Ranked variants of a minibinder against a Rothia nuclear transport factor 2 family protein

The target is a nuclear transport factor 2 family protein from Rothia.

Target sequence: MTPDQKLATRFEELIGYIGENNQHLIIEFLTGDFQLTLPNGAVKTAQEWIDDLDEDLFDLDEATLEDIATTAAEETGSATAQVQLVGTAYEQDVTGPHRFEATFTWTFSDWFIKSLKIIRV

Starting binder sequence: SENETEEERRRRDQHRAWKFLFNMQSKIMDIASRVASASEEELLALRAEMQGVLRELEERSPEPGFDEHRQRQVRRLQAHAREVLEMIARAL

Computed backbone of the complex, before any changes:
């Protein structure tokens, strides 16, 4: 599988794990300097997000991928996706359409995510 | 900790394993990023640091909180760490 082909697959896998609140698998995708940006603009580190998932503060029932676009370069990648969410995050109902925007780095023959921004549309 | 229920202890052990594995992954990636530009002295220090990572992975993997999934992650991280050690060896 080429790096280009793998980027889309990895992003799709990550979105699936997010929809399942599977912090065990989510953490395997993250770089040490990873940042999550929430719809309200708040920023979480990898450690903060994993702790929040463990405490059910970020708690999705479903994440359905409807569209995905990726761009892969030699060592970096970017992706966007349209994602329908069902659930709650930080006591707010986040059910509805969102856009996920992400950046990645290529190392150890795999893609790791450096940033994820979740935007309500 | 004396007042912890068994469920609370299990979750704490699992959470500690997650944090440990994430920290190891982050350290491996950081070391790998520094190999190409490292001096001989820096390469020897990076080698020692990575050998430490391998030791910690081996020592911690039998602890509570490391289920089969986390054991697979340990093995994957050990493989990455060894790959970086090979990079360092080639650069020395």
């Amino acid at each position: 599988m080429t790096p280009d082909q793998k980027l889309a697959t990895r992003f799709e896998e990550l979105i699936g794990y997010i929809g399942e609140n599977n912090q065990h698998l989510i953490i395997e995708f993250l770089t040490g300097d990873f940042q999550l940006t929430l719809p309200n603009g708040a920023v979480k580190t990898a450690q903060e997000w994993i702790d929040d998932l463990d405490e059910d503060l970020f708690d999705l029932d479903e994440a359905t991928l409807e569209d995905i676009a990726t761009t892969a370069a030699e060592e970096t990648g970017s992706a966007t996706a349209q994602v329908q969410l069902v659930g709650t995050a930080y006591e707010q109902d986040v059910t509805g359409p969102h856009r996920f925007e992400a950046t990645f780095t290529w190392t150890f023959s795999d893609w790791f995510i450096k940033s994820l921004k979740i935007i309500r549309v | 900790s004396e007042n912890e229920t068994e469920e609370e202890r299990r979750r704490r052990d699992q959470h500690r394993a997650w944090k440990f594995l994430f920290n190891m992954q982050s350290k491996i990636m950081d070391i790998a990023s520094r190999v190409a530009s490292a001096s001989e002295e820096e390469l020897l220090a990076l080698r020692a640091e990575m050998q430490g990572v391998l030791r910690e992975l081996e020592e911690r993997s039998p602890e509570p909180g490391f289920d089969e999934h986390r054991q697979r992650q340990v093995r994957r991280l050990q493989a990455h760490a060894r790959e970086v050690l090979e990079m360092i060896a080639r650069a020395l």

All structures and outcomes described here are computed, and none rests on a measurement.

The first variant changes binder phenylalanine 22 to tyrosine in helix 1, where the original ring lies against target Ile27, Leu30, Thr31, Gly32, Ala46 and Gln47. The modelled interface deteriorates, so the starting design remains the parent, the best design so far and the basis for the next variant. Tyr22 hydrogen-bonds to the Thr31 backbone but loses Gly32 and Gln47, suggesting that the hydroxyl displaces the ring in a closely fitting, largely nonpolar site.

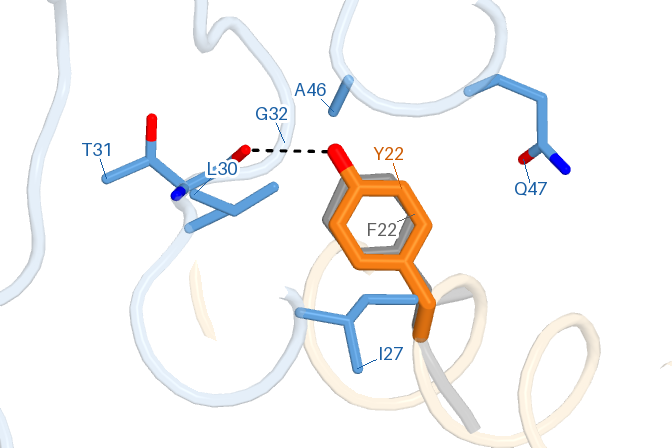
Phenylalanine 22 to tyrosine, with the old side chain gray, the new one orange and target residues, including Ile27, Thr31 and Ala46, blue. Only one of the repeated predictions is pictured each time, with dashes for its possible hydrogen bonds; the text follows the consensus of the predictions, so the two can differ.

In binder helix 3, histidine 69 to glutamate replaces a residue that touches target Leu25 and hydrogen-bonds to Glu28. The modelled interface is essentially unchanged, and the parent stays. Glu69 loses both contacts and sits near the like charge of Glu28, so this position probably contributes little.

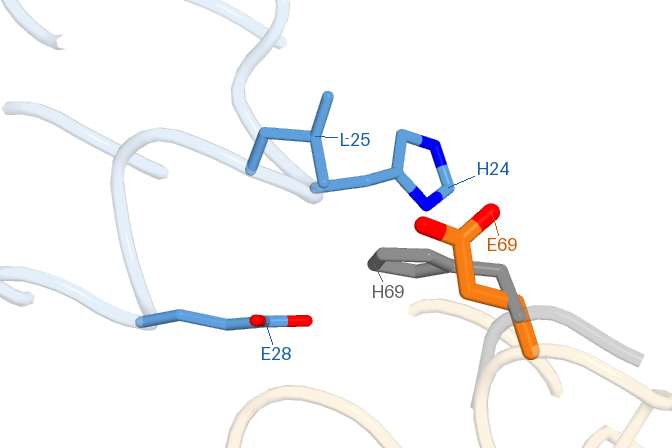
Histidine 69 to glutamate, with target His24, Leu25 and Glu28.

Serine 26 to alanine alters a helix 1 residue that only grazes target Gly32. The modelled interface improves, and this variant becomes the parent. Ala26 makes equally little contact, but binder His15 gains packing with target Ile50, and binder Met29 with target Thr107. Alanine favors helices and may help seat this one.

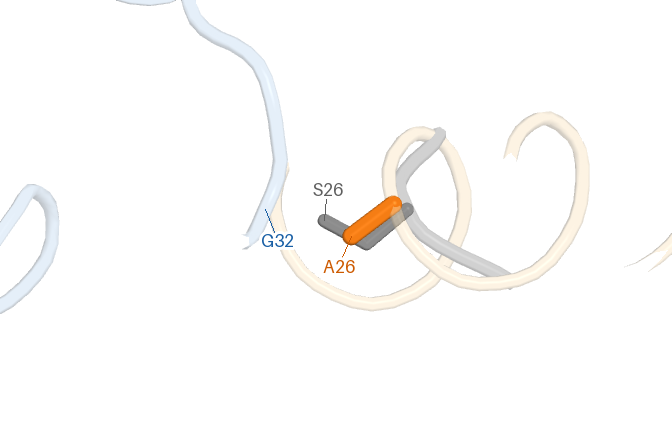
Serine 26 to alanine, beside target Gly32.

Phenylalanine 22 to methionine removes the binder ring from its site on the target, which now also includes Ile50. The modelled interface deteriorates sharply, and the edit is dropped. The binder cannot be placed reliably. Methionine is hydrophobic, but its flexible, unbranched chain may fill the site poorly.

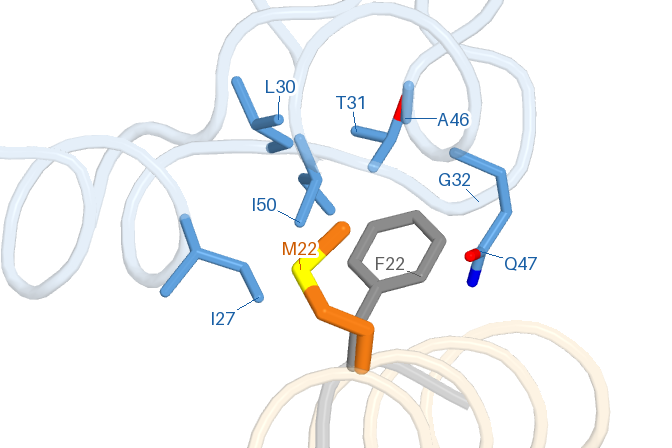
Phenylalanine 22 to methionine, overlaid on the parent's pose near target Ile27, Leu30 and Ile50.

Phenylalanine 22 to tryptophan puts a larger ring in place of the one between target Leu30 and Ala46. A large deterioration of the modelled interface follows, and Phe22 stays. No dependable binding geometry emerges, plausibly because the indole is too bulky for the space.

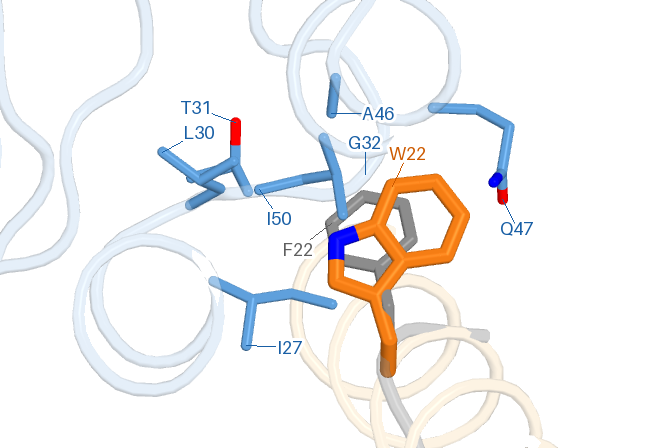
Phenylalanine 22 to tryptophan, with target Leu30, Ala46 and Ile50.

Farther along helix 1, methionine 29 to glutamine replaces a side chain resting on target Thr107 and Phe112. The modelled interface deteriorates, and the parent is retained. Gln29 touches target Phe108 instead, as does binder Ala32, while binder Arg70 loses its hydrogen bond to target His24. A polar amide probably suits this aromatic patch less well than a nonpolar side chain.

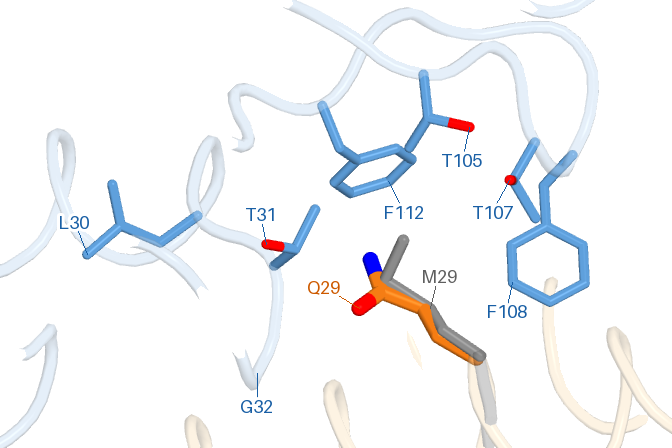
Methionine 29 to glutamine, with target Thr107, Phe108 and Phe112.

Phenylalanine 22 to lysine introduces a positive charge where the binder meets target Ile27, Leu30 and Ile50. The modelled interface deteriorates severely, and the variant is set aside. Its placement is uncertain, which is consistent with the cost of burying a charge among nonpolar groups.

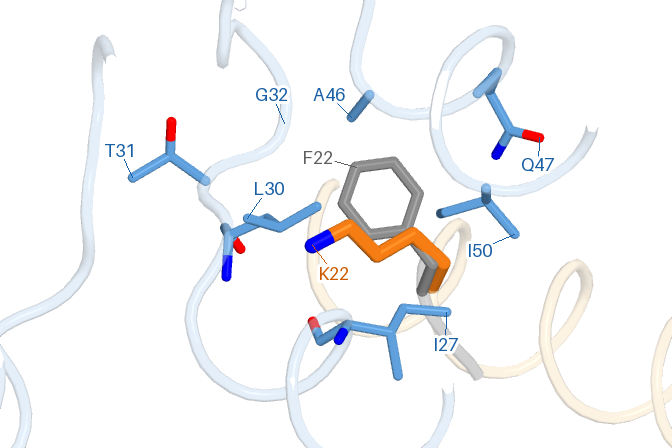
Phenylalanine 22 to lysine, overlaid on the parent's pose near target Ile27, Leu30 and Ile50.

The next variant pairs phenylalanine 22 to threonine, at the same site, with glutamine 73 to histidine in helix 3, where the glutamine contacts target Glu28. Together they make the modelled interface deteriorate greatly, and neither is kept. The binder has no reliable position. Threonine may be too small and polar for the site, although the two effects cannot be separated.

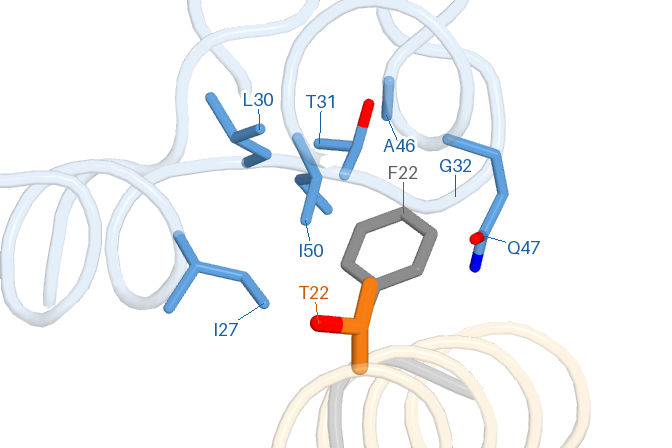
Phenylalanine 22 to threonine, overlaid on the parent's pose near target Leu30, Ala46 and Gln47.

Glutamine 73 to lysine and glutamate 83 to phenylalanine come together in helix 3, where Gln73 lies against target Glu28 and Glu83 just brushes target Phe108. The modelled interface deteriorates markedly, leaving the parent in place. Phe83 packs against Phe108, but Lys73 scarcely reaches Glu28, and binder Arg76 loses its salt bridge to that residue. Binder His15 and Trp18 also lose packing with target Asp51 and Gln23, respectively. The lysine may repel Arg76, but neither edit is tested alone.

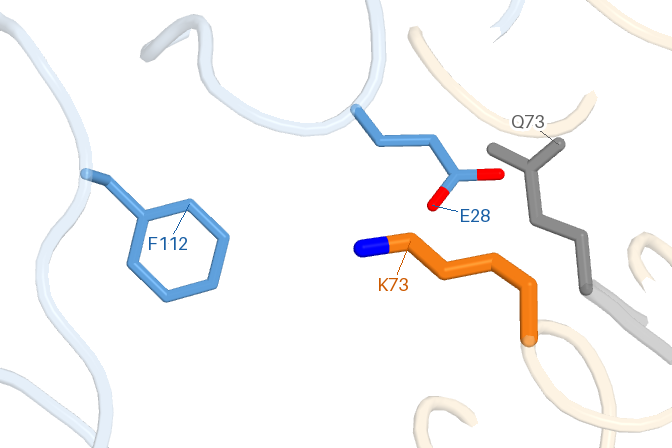
Glutamine 73 to lysine, with target Glu28 and Phe112.

Methionine 29 to leucine changes the binder residue lying on target Thr107 and Phe112. The modelled interface improves, giving a new parent. Leu29 keeps both contacts and adds target Thr31 and Phe108. Binder Gln25 gains hydrogen bonds to the backbone of target Ile27 and Glu28, and binder Trp18 reaches Ile27, although binder His15 loses packing with target Asp51. The branched, nonpolar leucine appears to fit this patch better than methionine or glutamine.

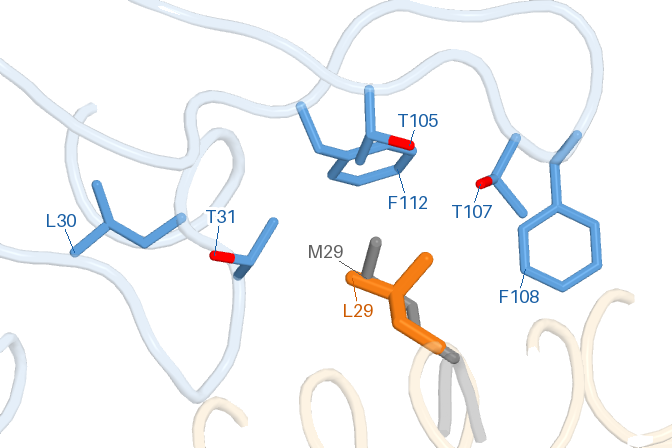
Methionine 29 to leucine, with target Thr31, Thr107, Phe108 and Phe112.

Histidine 15 to asparagine replaces a helix 1 residue that touches target Ile50 and Asp54 and hydrogen-bonds to Asp51. The modelled interface holds steady, and His15 is retained. Asn15 trades those contacts for a hydrogen bond to Asp54, which may be enough to compensate.

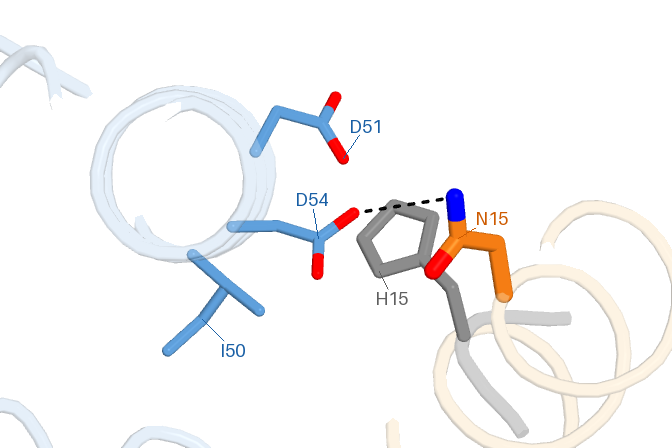
Histidine 15 to asparagine, with target Ile50, Asp51 and Asp54.

Phenylalanine 22 to aspartate substitutes a short acid for the binder ring beside target Leu30, Ala46 and Ile50. The modelled interface deteriorates steeply, and the edit is discarded. No trustworthy arrangement is predicted, probably because aspartate both removes nonpolar bulk and is costly to shield from water.

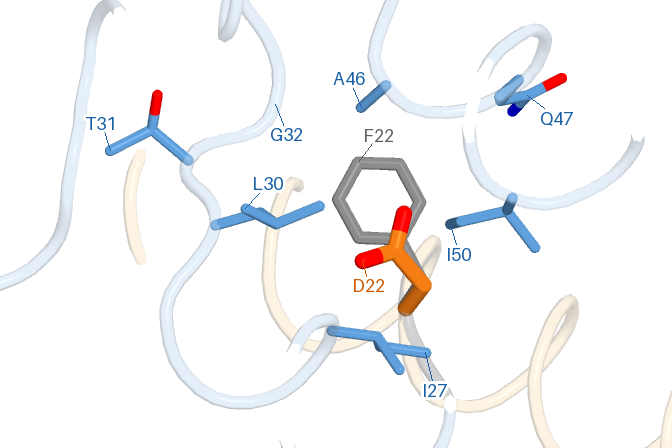
Phenylalanine 22 to aspartate, overlaid on the parent's pose near target Leu30, Ala46 and Ile50.

Isoleucine 31 to alanine shortens a helix 1 side chain with no consistent contact to the target. The modelled interface improves, and the edit is carried forward. Ala31 likewise makes no lasting contact, but binder His15 regains packing with target Asp51, and binder Ala32 with target Phe108. The effect seems indirect, and contacts at position 31 do not explain it.

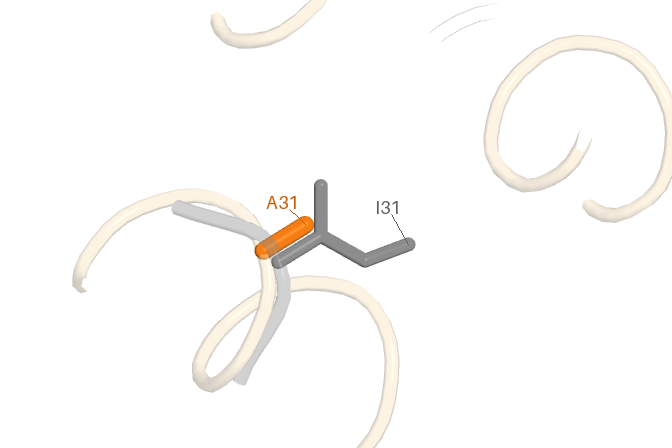
Isoleucine 31 to alanine, with no target residue near enough to draw.

Tryptophan 18 to aspartate in helix 1 is combined with glutamine 73 to valine in helix 3. In the parent, Trp18 touches target Gln23, His24 and Asp54, and Gln73 touches target Glu28. With this pair the modelled interface improves, and both edits enter the parent. Asp18 contacts target Ile27 instead, while Val73 stays against Glu28. The large ring appears dispensable, but the contacts offer no clear reason for the gain, and neither edit can be credited alone.

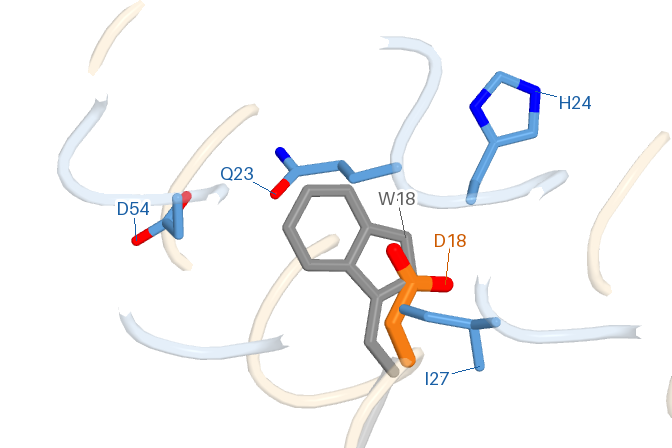
Tryptophan 18 to aspartate, with target Gln23, His24, Ile27 and Asp54.

Phenylalanine 22 to arginine replaces the binder ring that now contacts target Leu30, Thr31, Gly32, Ala46, Gln47 and Ile50. The modelled interface deteriorates drastically, and the parent stands. The binder's location becomes uncertain, as with lysine and aspartate, suggesting that the site rejects charge of either sign.

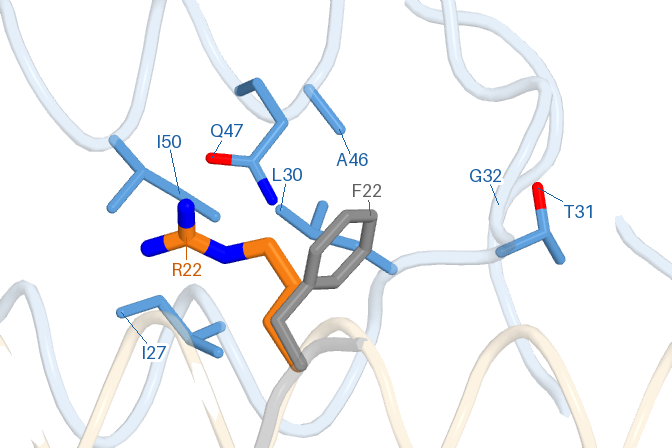
Phenylalanine 22 to arginine, overlaid on the parent's pose near target Leu30, Gln47 and Ile50.

Glutamate 83 to tyrosine alters a helix 3 residue that by now rests on target Phe108. There is little change in the modelled interface, so Glu83 remains. Tyr83 also lies against Phe108, while binder Ala32 loses its contact there, so the ring may merely redistribute the packing.

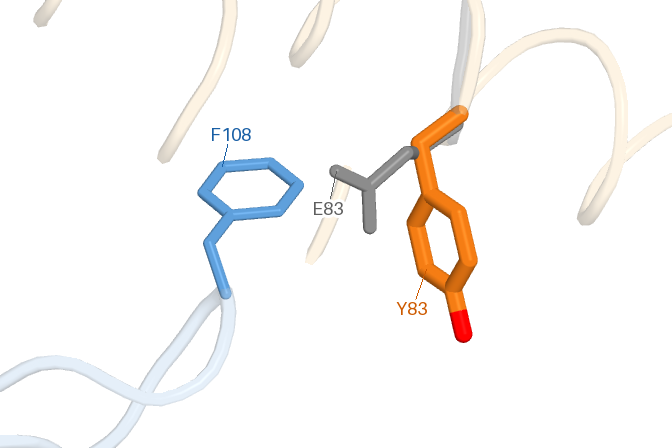
Glutamate 83 to tyrosine, beside target Phe108.

Arginine 11 to histidine and phenylalanine 22 to leucine are made together in helix 1. Arg11 forms salt bridges with target Asp54 and Asp56 and hydrogen-bonds to the Asp54 backbone, while binder Phe22 occupies its usual site. The modelled interface stays about level, and the parent is kept. His11 packs against and hydrogen-bonds to Asp54, and Leu22 touches target Ile27, Leu30, Ala46 and Gln47. Binder Lys19 gains hydrogen bonds to Gln47 and packing with target Asp51, as binder Asn23 loses its bond to Gln47. Compact, branched leucine seems able to stand in for the ring, at least in this combination.

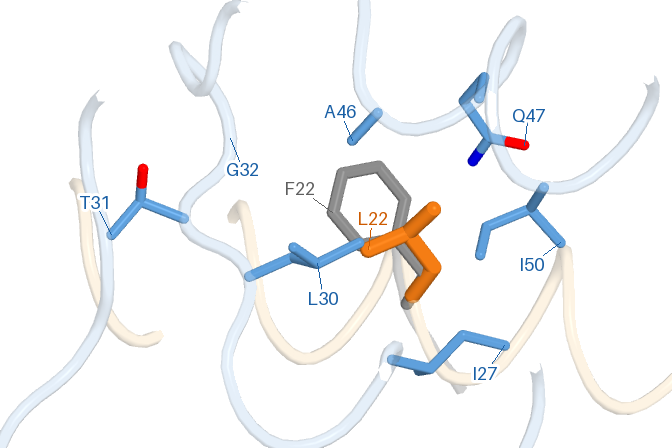
Phenylalanine 22 to leucine, with target Ile27, Leu30, Ala46 and Gln47.

The best design overall carries tryptophan 18 to aspartate, serine 26 to alanine, methionine 29 to leucine, isoleucine 31 to alanine and glutamine 73 to valine. Its modelled interface improves greatly on that of the starting design and is predicted with confidence.

Final binder sequence: SENETEEERRRRDQHRADKFLFNMQAKILDAASRVASASEEELLALRAEMQGVLRELEERSPEPGFDEHRQRVVRRLQAHAREVLEMIARAL

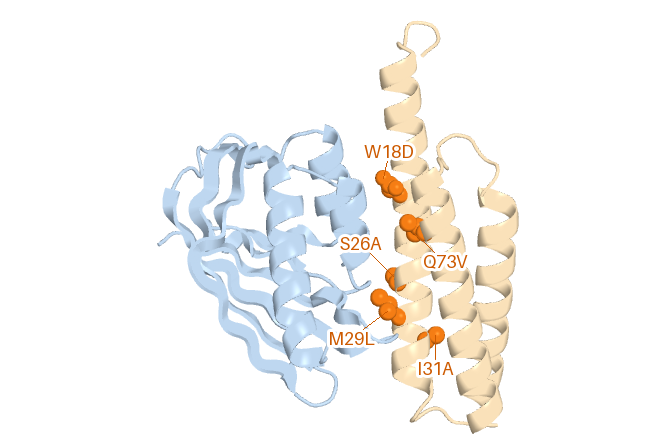
The final complex, with the target pale blue, the binder pale orange and side chains that differ from the start as orange spheres.

The predictions favor a binder anchored by two nonpolar side chains on helix 1. Position 22, facing target Leu30, Ala46 and Ile50, is the most demanding. Phenylalanine suits it, and leucine is tolerated alongside binder His11. Tyrosine fares worse, and methionine, tryptophan and the charged residues tried fare far worse, as does threonine in a paired edit. Position 29, facing target Thr107, Phe108 and Phe112, favors leucine over methionine and disfavors polar glutamine. Binder Ile28, Ala32, His80, Glu83 and Val84 also surround Phe108, and an aromatic residue at 83 brings no evident benefit. Alanine is favored at binder positions 26 and 31 despite making little or no contact.

Around these anchors, the favored design pairs binder Arg11 with target Asp54 and Asp56, binder Lys19 with target Asp51, and binder Arg76 with target Glu28, while binder Gln25 hydrogen-bonds to the target backbone. Binder positions 15 and 69 tolerate the polar replacements tried, and Asp18 and Val73 are favored as a pair. The predictions argue against combining Lys73 with Phe83, which costs the salt bridge to target Glu28, and above all against charge or a poorly fitting shape at binder position 22.